# Helix, Loop and Side Chain: Binder Changes Against an HPt Domain

The target is an HPt (histidine-containing phosphotransfer) domain-containing protein from Ruminobacter.

Target sequence: MITDIVNIKYVNEFVSIAGKGPICEGIDMFLNSVEDYLGNCMSYFNKNGFEEAGKELHKIKGAASSIGLTRVSSKAKEIELELLKERDSYALNSRIIELREDILADTKELRNFVMTLSGM

Starting binder, the first parent: MKSERVKRLLRRAAGDSPELLLILFNYASNSSDADAEELLREVIEYPGSPEEKLKYAREELSQ

Here is the predicted structure of the unmutated complex.
């Protein structure tokens, strides 16, 4: 359901204030930044730097929230909290990889939604 | 949801910076109108370029 993926009300309100341009630019900035955040997260995780890995996920959480990616933001938060509880876990590695796939899928949904909005 | 005053302040504070606009809008959406107005006025009055305002806003909004 798109309402689980995208904060519809938030995005509608933002577009009503600023048009589609700024949110589209925000999506592009997010995608460019998130590869670095995920790469750093995995690097820290593999070295047992769980606090540092969590800070990278915190960046993803904040950035996703700012463009209305509700599911991505929630999953980043969940993994961040689990990193605080676990030392070394193959399940967490798998969940970080899954987050990357969700980011790609959910940004496509957000773009499609923004494209359907009327006016400016 | 947001008052017209908050919307006007948001546009003034962010200018033509999409990144600043997104950060400030996100804060405003998760805050009362009073708290939003307070930060937005601080950003408007903060001296400097949009990049300097962005740095200030990020610092104020981070833990």
């Amino acid at each position: 359901m798109i309402t689980d993926i995208v904060n519809i009300k938030y995005v509608n309100e933002f577009v009503s204030i600023a048009g589609k341009g700024p949110i589209c630019e925000g999506i592009d900035m997010f995608l460019n930044s998130v590869e670095d955040y995920l790469g750093n997260c995995m690097s820290y995780f593999n070295k047992n730097g769980f606090e540092e890995a969590g800070k990278e996920l915190h960046k993803i959480k904040g950035a996703a929230s700012s463009i209305g990616l509700t599911r991505v933001s929630s999953k980043a938060k969940e993994i961040e909290l689990e990193l605080l509880k676990e030392r070394d876990s193959y399940a967490l590695n798998s969940r970080i990889i899954e987050l990357r796939e969700d980011i790609l899928a959910d940004t496509k949904e957000l773009r499609n939604f923004v494209m359907t909005l009327s006016g400016m | 949801m947001k008052s017209e005053r908050v919307k006007r302040l948001l546009r003034r504070a962010a200018g033509d910076s999409p990144e600043l606009l997104l950060i400030l809008f996100n804060y405003a959406s998760n805050s009362s109108d009073a708290d939003a107005e307070e930060l937005l006025r601080e950003v408007i009055e903060y001296p400097g370029s949009p990049e300097e305002k962005l740095k200030y806003a990020r610092e104020e909004l981070s833990q």

Every structure and binding outcome below is computed by a model, not measured, and should not be read as an experimental finding.

## 1. P18A

Does P18A, at a helix 2 position of the binder, hurt or help its binding to the target?

Prediction: it helps. Binder P18 packs against target P22 and E25, and A18 keeps both contacts with a smaller side chain. Nearby, binder L22 also picks up target S66. Alanine suits a helix better than proline does, which may be part of the gain. A18 is carried into the new parent.

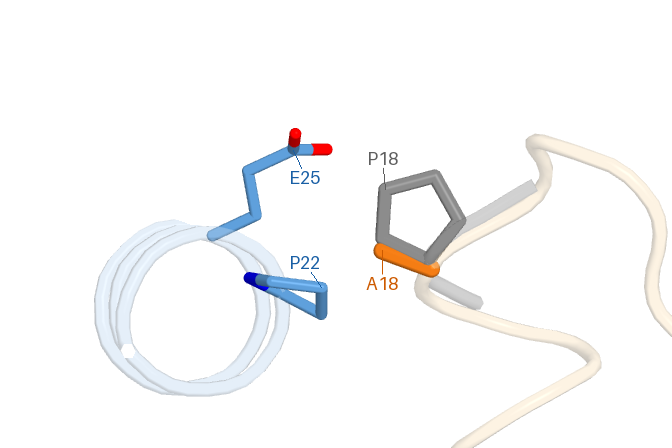
The P18A change, with the old side chain in gray, the new one in orange, and target residues P22 and E25 in blue. The close-ups each come from a single predicted structure, whose polar contacts are dashed; the discussion ignores those that don't recur across predictions.

## 2. E19Y

Does E19Y, one residue further along helix 2, give the target a stronger partner than the parent?

Prediction: no, a much weaker one. Binder E19 packs on target M29, and Y19 still does. What disappears is a hydrogen bond from the backbone of binder K2 to target E13. That loss may contribute, but the contacts do not account for so large a drop. The parent keeps E19.

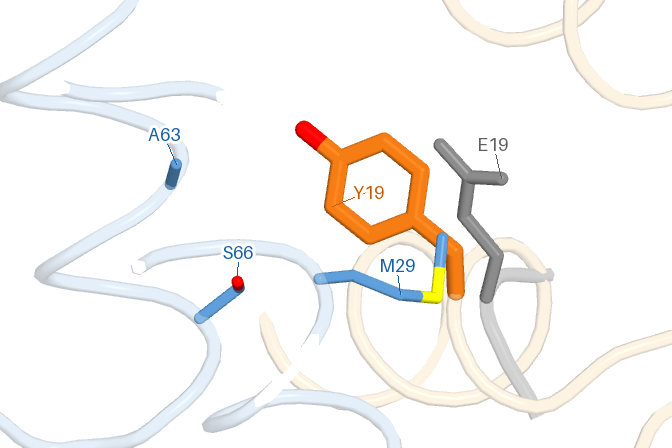
The E19Y change, shown with target residues M29, A63 and S66.

## 3. A18D + L21K + L22F

Is binding preserved, improved or reduced when these three helix 2 positions change together?

Prediction: reduced, by a large margin. In the parent, A18 touches target P22 and E25, L21 touches F14 and P22, and L22 touches F14, S66 and I67. The model cannot place the new side chains reliably, so there are no new contacts to compare. One plausible factor is charge: D18 would sit near target E25, also negative, and K21 would replace a greasy side chain beside F14. The three changes cannot be separated, and the parent stands.

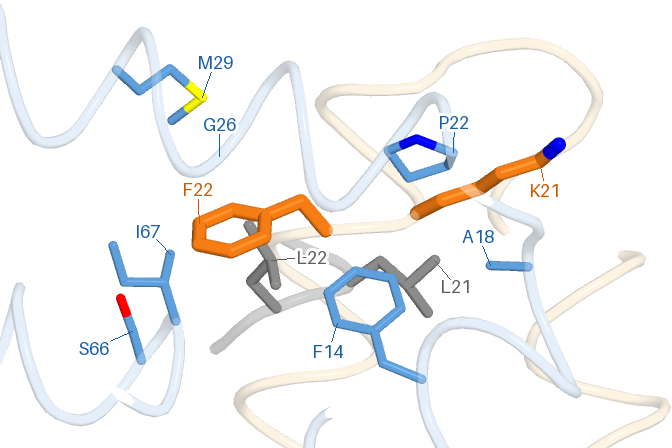
The L21K and L22F changes, shown with target residues F14, A18, P22, G26, M29, S66 and I67.

## 4. F25S + N26E

Does this helix 2 pair hurt or help the binder's binding to the target?

Prediction: it hurts. Binder F25 packs on target Y10, E13, F14 and I17, while the small S25 reaches only Y10 and F14. Binder N26 hydrogen-bonds to Y10, to S65 and to the backbone of S65, and E26 keeps only a bond to S65, along with packing on S65 and S66. Lost hydrophobic bulk at position 25 probably matters, though the pair does not show how much each change costs. Neither is kept.

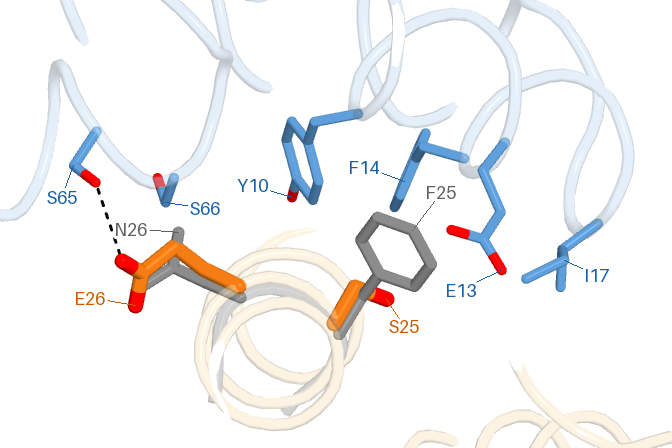
The F25S and N26E changes, shown with target residues Y10, E13, F14, I17, S65 and S66.

## 5. D16S + L21A

Does changing loop residue D16 and helix 2 residue L21 together give the target a stronger partner than the parent?

Prediction: yes, a stronger one. Position 16 has no steady contact with the target before or after. A21 keeps L21's packing on target F14 but gives up P22. Elsewhere, binder L10 gains packing on I17, while N26 loses its bond to the backbone of S65. This mixed picture does not clearly explain the gain, and neither change can claim it alone. Both S16 and A21 join the parent.

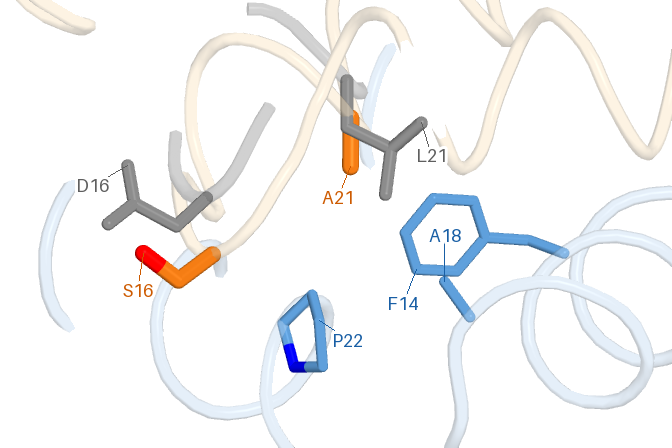
The D16S and L21A changes, shown with target residues F14, A18 and P22.

## 6. S29L

Is binding preserved, improved or reduced following S29L, late in helix 2?

Prediction: preserved, at about the parent's level. Binder S29 touches only target Y10, whereas the larger, greasy L29 touches Y10, E13 and F14. Its neighbors shift, however: A21 swaps F14 for P22, L22 loses I67, and F25 trades Y10 for A18. The new contacts may simply be offset by the lost ones. The parent keeps S29.

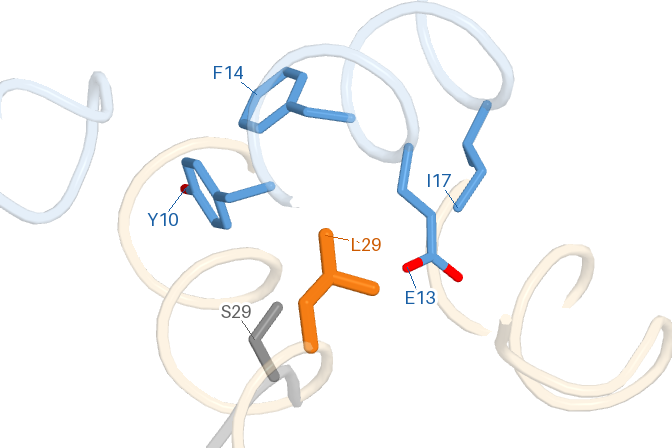
The S29L change, shown with target residues Y10, E13, F14 and I17.

## 7. K7R

Does K7R, in helix 1, hurt or help the binder's binding to the target?

Prediction: it helps. Binder K7 packs on target I17. R7 keeps that packing and adds a hydrogen bond to target S16. Both side chains are positively charged, so the likely advantage is arginine's greater capacity for hydrogen bonding. R7 is carried forward.

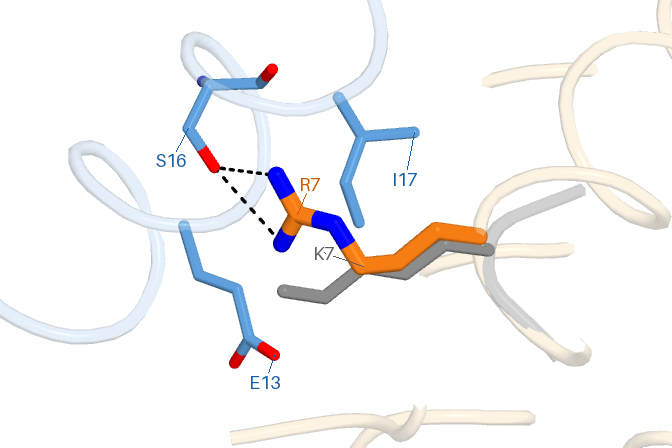
The K7R change, shown with target residues E13, S16 and I17.

## 8. A21F + L22I + S31N

Do these changes, two in helix 2 and one in a loop, give the target a stronger partner than the parent?

Prediction: yes, a stronger one. Binder A21 packs only on target F14, while F21 covers F14, I17 and A18. At the next position, I22 keeps L22's contact with F14 but exchanges I67 for S66. Position 31 has no steady contact in either version. The broad aromatic surface of F21 is a reasonable candidate for the gain, but the changes were not tested apart. All three enter the parent.

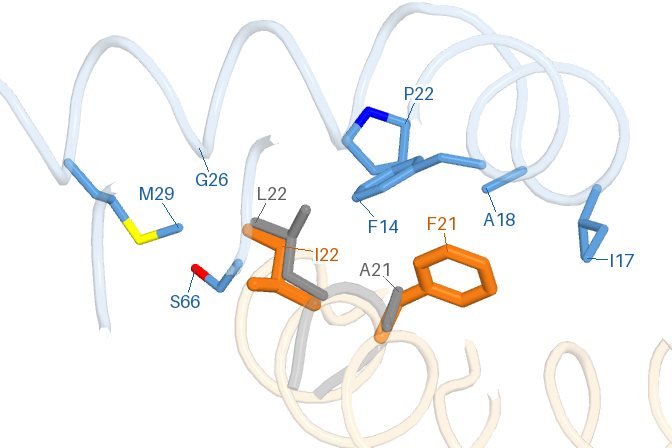
The A21F and L22I changes, shown with target residues F14, I17, A18, P22, G26, M29 and S66.

## 9. I22L + S29T

Is binding preserved, improved or reduced by this helix 2 pair?

Prediction: reduced. Binder I22 packs on target F14 and S66, and L22 keeps F14 but turns from S66 to G26. T29 packs on Y10, just as S29 does. The only listed difference is therefore at position 22, a small one that does not firmly explain the result. The parent keeps I22 and S29.

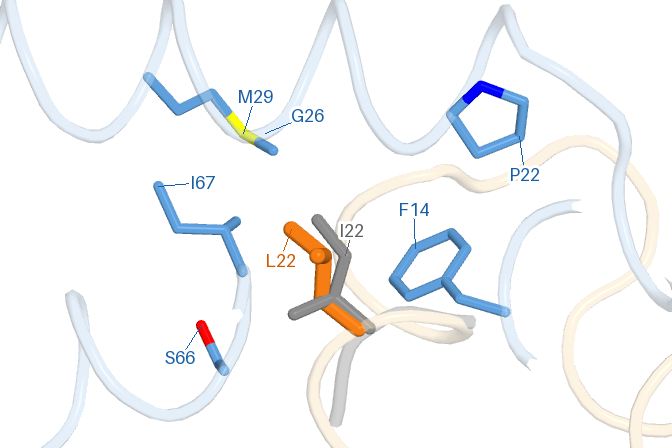
The I22L change, shown with target residues F14, P22, G26, M29, S66 and I67.

## 10. M1D + E19D + F25Y

Does this combination, one loop change and two in helix 2, hurt or help binding to the target?

Prediction: it hurts, by a large margin. In the parent, M1 packs on target E13, E19 on M29, and F25 on Y10, E13, F14 and I17. None of the three replacements is placed with confidence, so the contacts cannot settle the cause. D1 would bring negative charge toward the negative E13, and Y25 would add a polar group to a largely hydrophobic site; either may contribute. The parent is unchanged.

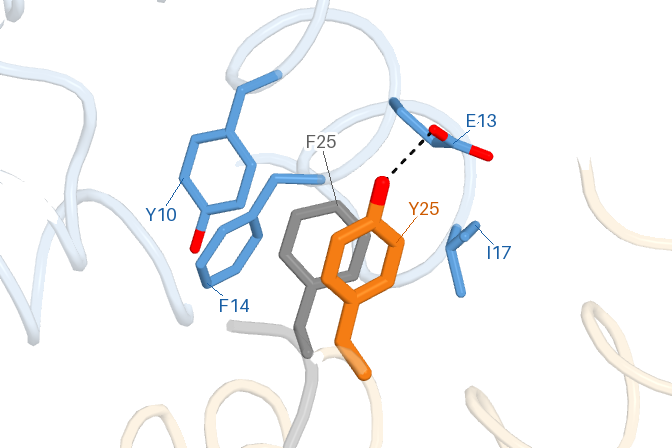
The F25Y change, shown with target residues Y10, E13, F14 and I17.

## 11. F21Y

Does F21Y, in helix 2, give the target a stronger partner than the parent?

Prediction: no, an equivalent one. Y21 keeps F21's packing on target F14, I17 and A18, then adds P22 and a hydrogen bond to the backbone of F14. The aromatic ring is retained, which may be why binding holds; the extra bond brings no clear predicted benefit. The parent keeps F21.

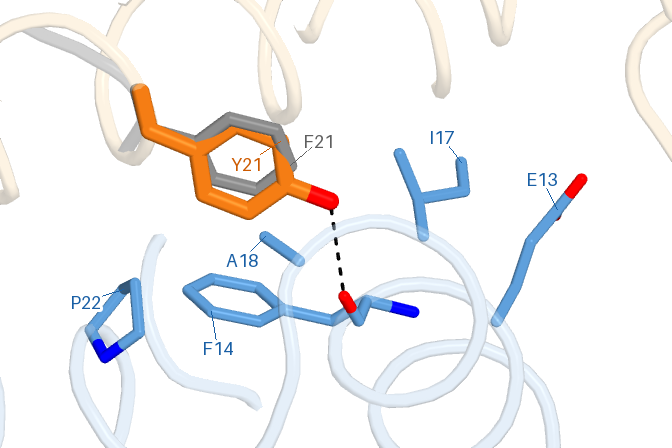
The F21Y change, shown with target residues E13, F14, I17, A18 and P22.

## 12. L10F

Is binding preserved, improved or reduced following L10F, in helix 1?

Prediction: reduced. F10 packs on target I17, as L10 does, but the surroundings change. Binder R7 loses its salt bridge with target E13, gaining packing on S16 and a bond to that residue's backbone. Binder R11 loses I17, and K2 gains packing on E13. The bulkier ring may disturb the two neighboring arginines. The parent keeps L10.

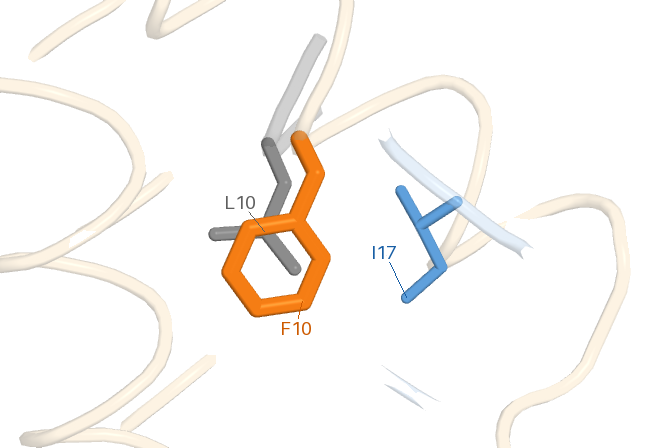
The L10F change, shown with target residue I17.

## 13. I22V + F25H + S29V

Does this helix 2 trio hurt or help the binder's binding to the target?

Prediction: it hurts, by a large margin. V22 keeps I22's contacts with target F14 and S66, and V29 keeps S29's contact with Y10. H25 retains Y10 and F14 but loses F25's packing on E13 and I17. Replacing a greasy ring with a more polar one is a likely part of the cost, although the trio leaves the shares unresolved. Nothing is carried forward.

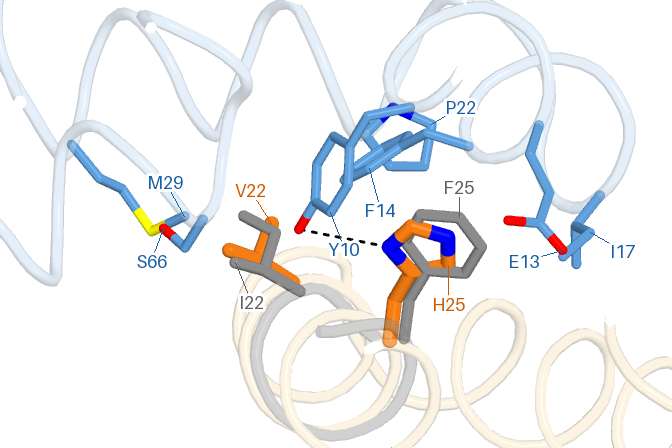
The I22V and F25H changes, shown with target residues Y10, E13, F14, I17, P22, M29 and S66.

## 14. K2N

Does K2N, in the binder's opening loop, give the target a stronger partner than the parent?

Prediction: no, an equivalent one. The backbone of residue 2 hydrogen-bonds to target E13 in both versions. N2 adds a further bond to E13 and packs on it, but gives up lysine's positive charge near that acidic residue. Those effects may cancel. The parent keeps K2.

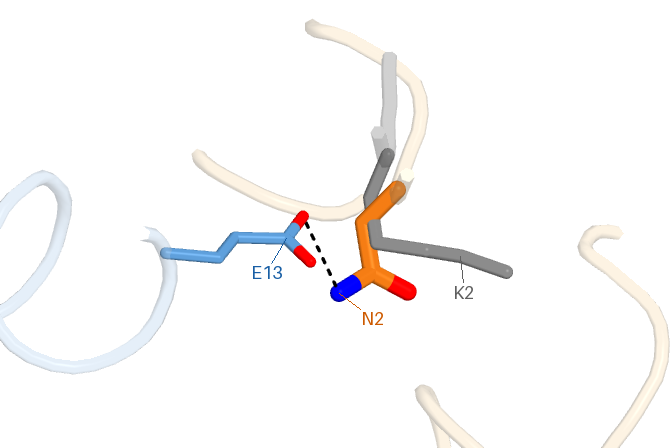
The K2N change, shown with target residue E13.

## 15. R11I + E19P + N26D

Is binding preserved, improved or reduced when helix 1 residue R11 changes along with E19 and N26 in helix 2?

Prediction: reduced, by a large margin. The binder settles in a different pose. I11 now packs on target Y10, E13, F14 and I17, whereas R11 packs on I17 and bonds to its backbone. P19 loses M29, and D26 touches M29 instead of bonding to Y10 and packing on S66. Proline tends to disrupt helices, which may contribute, but no single change can be blamed. The parent stands.

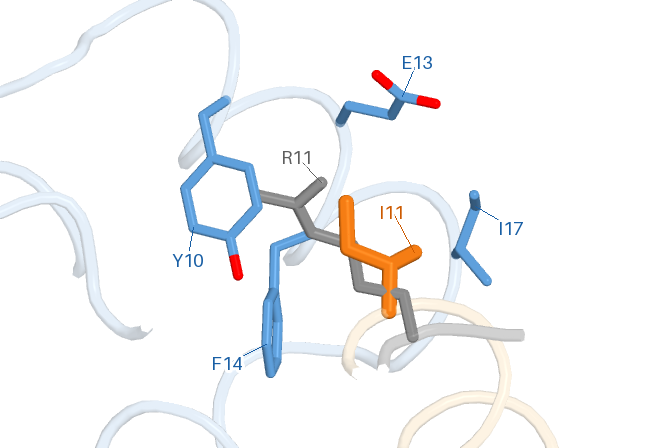
The R11I change, with the old binder laid onto the new pose and target residues Y10, E13, F14 and I17 shown.

## 16. I22E

Does I22E, in helix 2, hurt or help the binder's binding to the target?

Prediction: it hurts. E22 still packs on target F14 and S66 and even gains a hydrogen bond to S66. A charged side chain is poorly suited to packing against the hydrophobic F14, and the added bond apparently does not repay that cost. The parent keeps I22.

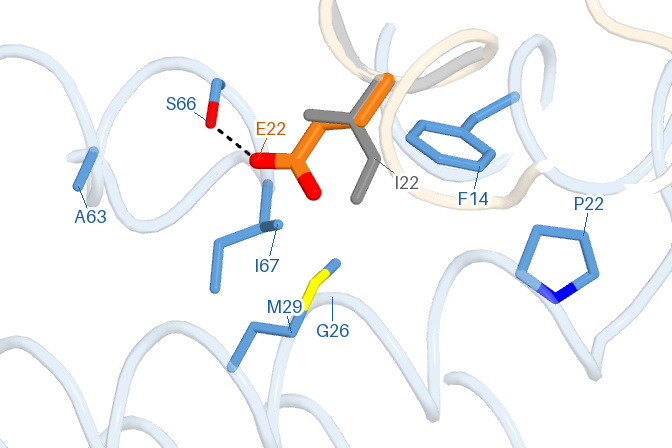
The I22E change, shown with target residues F14, P22, G26, M29, A63, S66 and I67.

## The best design and what this target wants

The last parent is the overall best, predicted to be far stronger than the start. It carries K7R, D16S, P18A, L21F, L22I and S31N.

Final binder: MKSERVRRLLRRAAGSSAELFIILFNYASNNSDADAEELLREVIEYPGSPEEKLKYAREELSQ

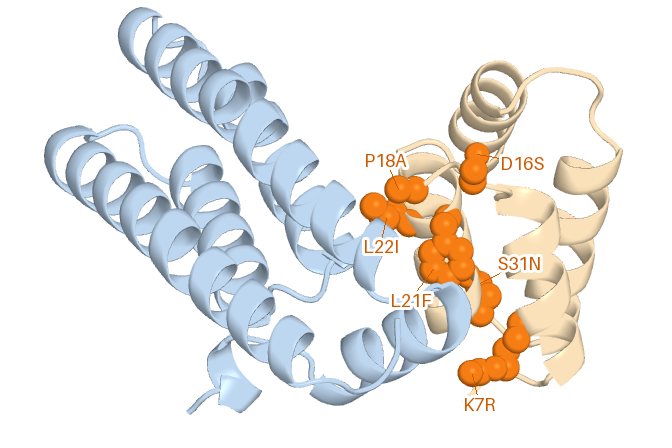
The whole final complex, with the target in pale blue, the binder in pale orange, and side chains that differ from the start as orange spheres.

The predictions favor a greasy center on binder helix 2. Position 25 contacts target Y10, E13, F14 and I17, and phenylalanine is the safest choice there: serine, tyrosine and histidine all appear in weaker variants, though always alongside other changes. Position 21 accepts phenylalanine or tyrosine over F14, I17 and A18. Position 22 favors isoleucine against F14 and S66; glutamate alone weakens binding, while the evidence on leucine and valine is tangled with other changes.

Around that center, the details matter. Alanine beats proline at position 18. Glutamate is best left at 19, where tyrosine alone is very costly. Asparagine at 26 bonds to Y10, and its acidic replacements appear only in weaker combinations. Position 29 tolerates leucine without gaining from it.

On helix 1, arginine at position 7 can pair with E13, bond to S16 and pack on I17. Leucine at 10 is favored over phenylalanine, and arginine at 11 is worth keeping, though its one replacement came in a combination. In the opening loop, position 2 accepts lysine or asparagine while its backbone holds E13.

Above all, the predictions advise against putting charge into the greasy center, and against counting contacts as proof: several variants gain a bond or more packing without binding any better.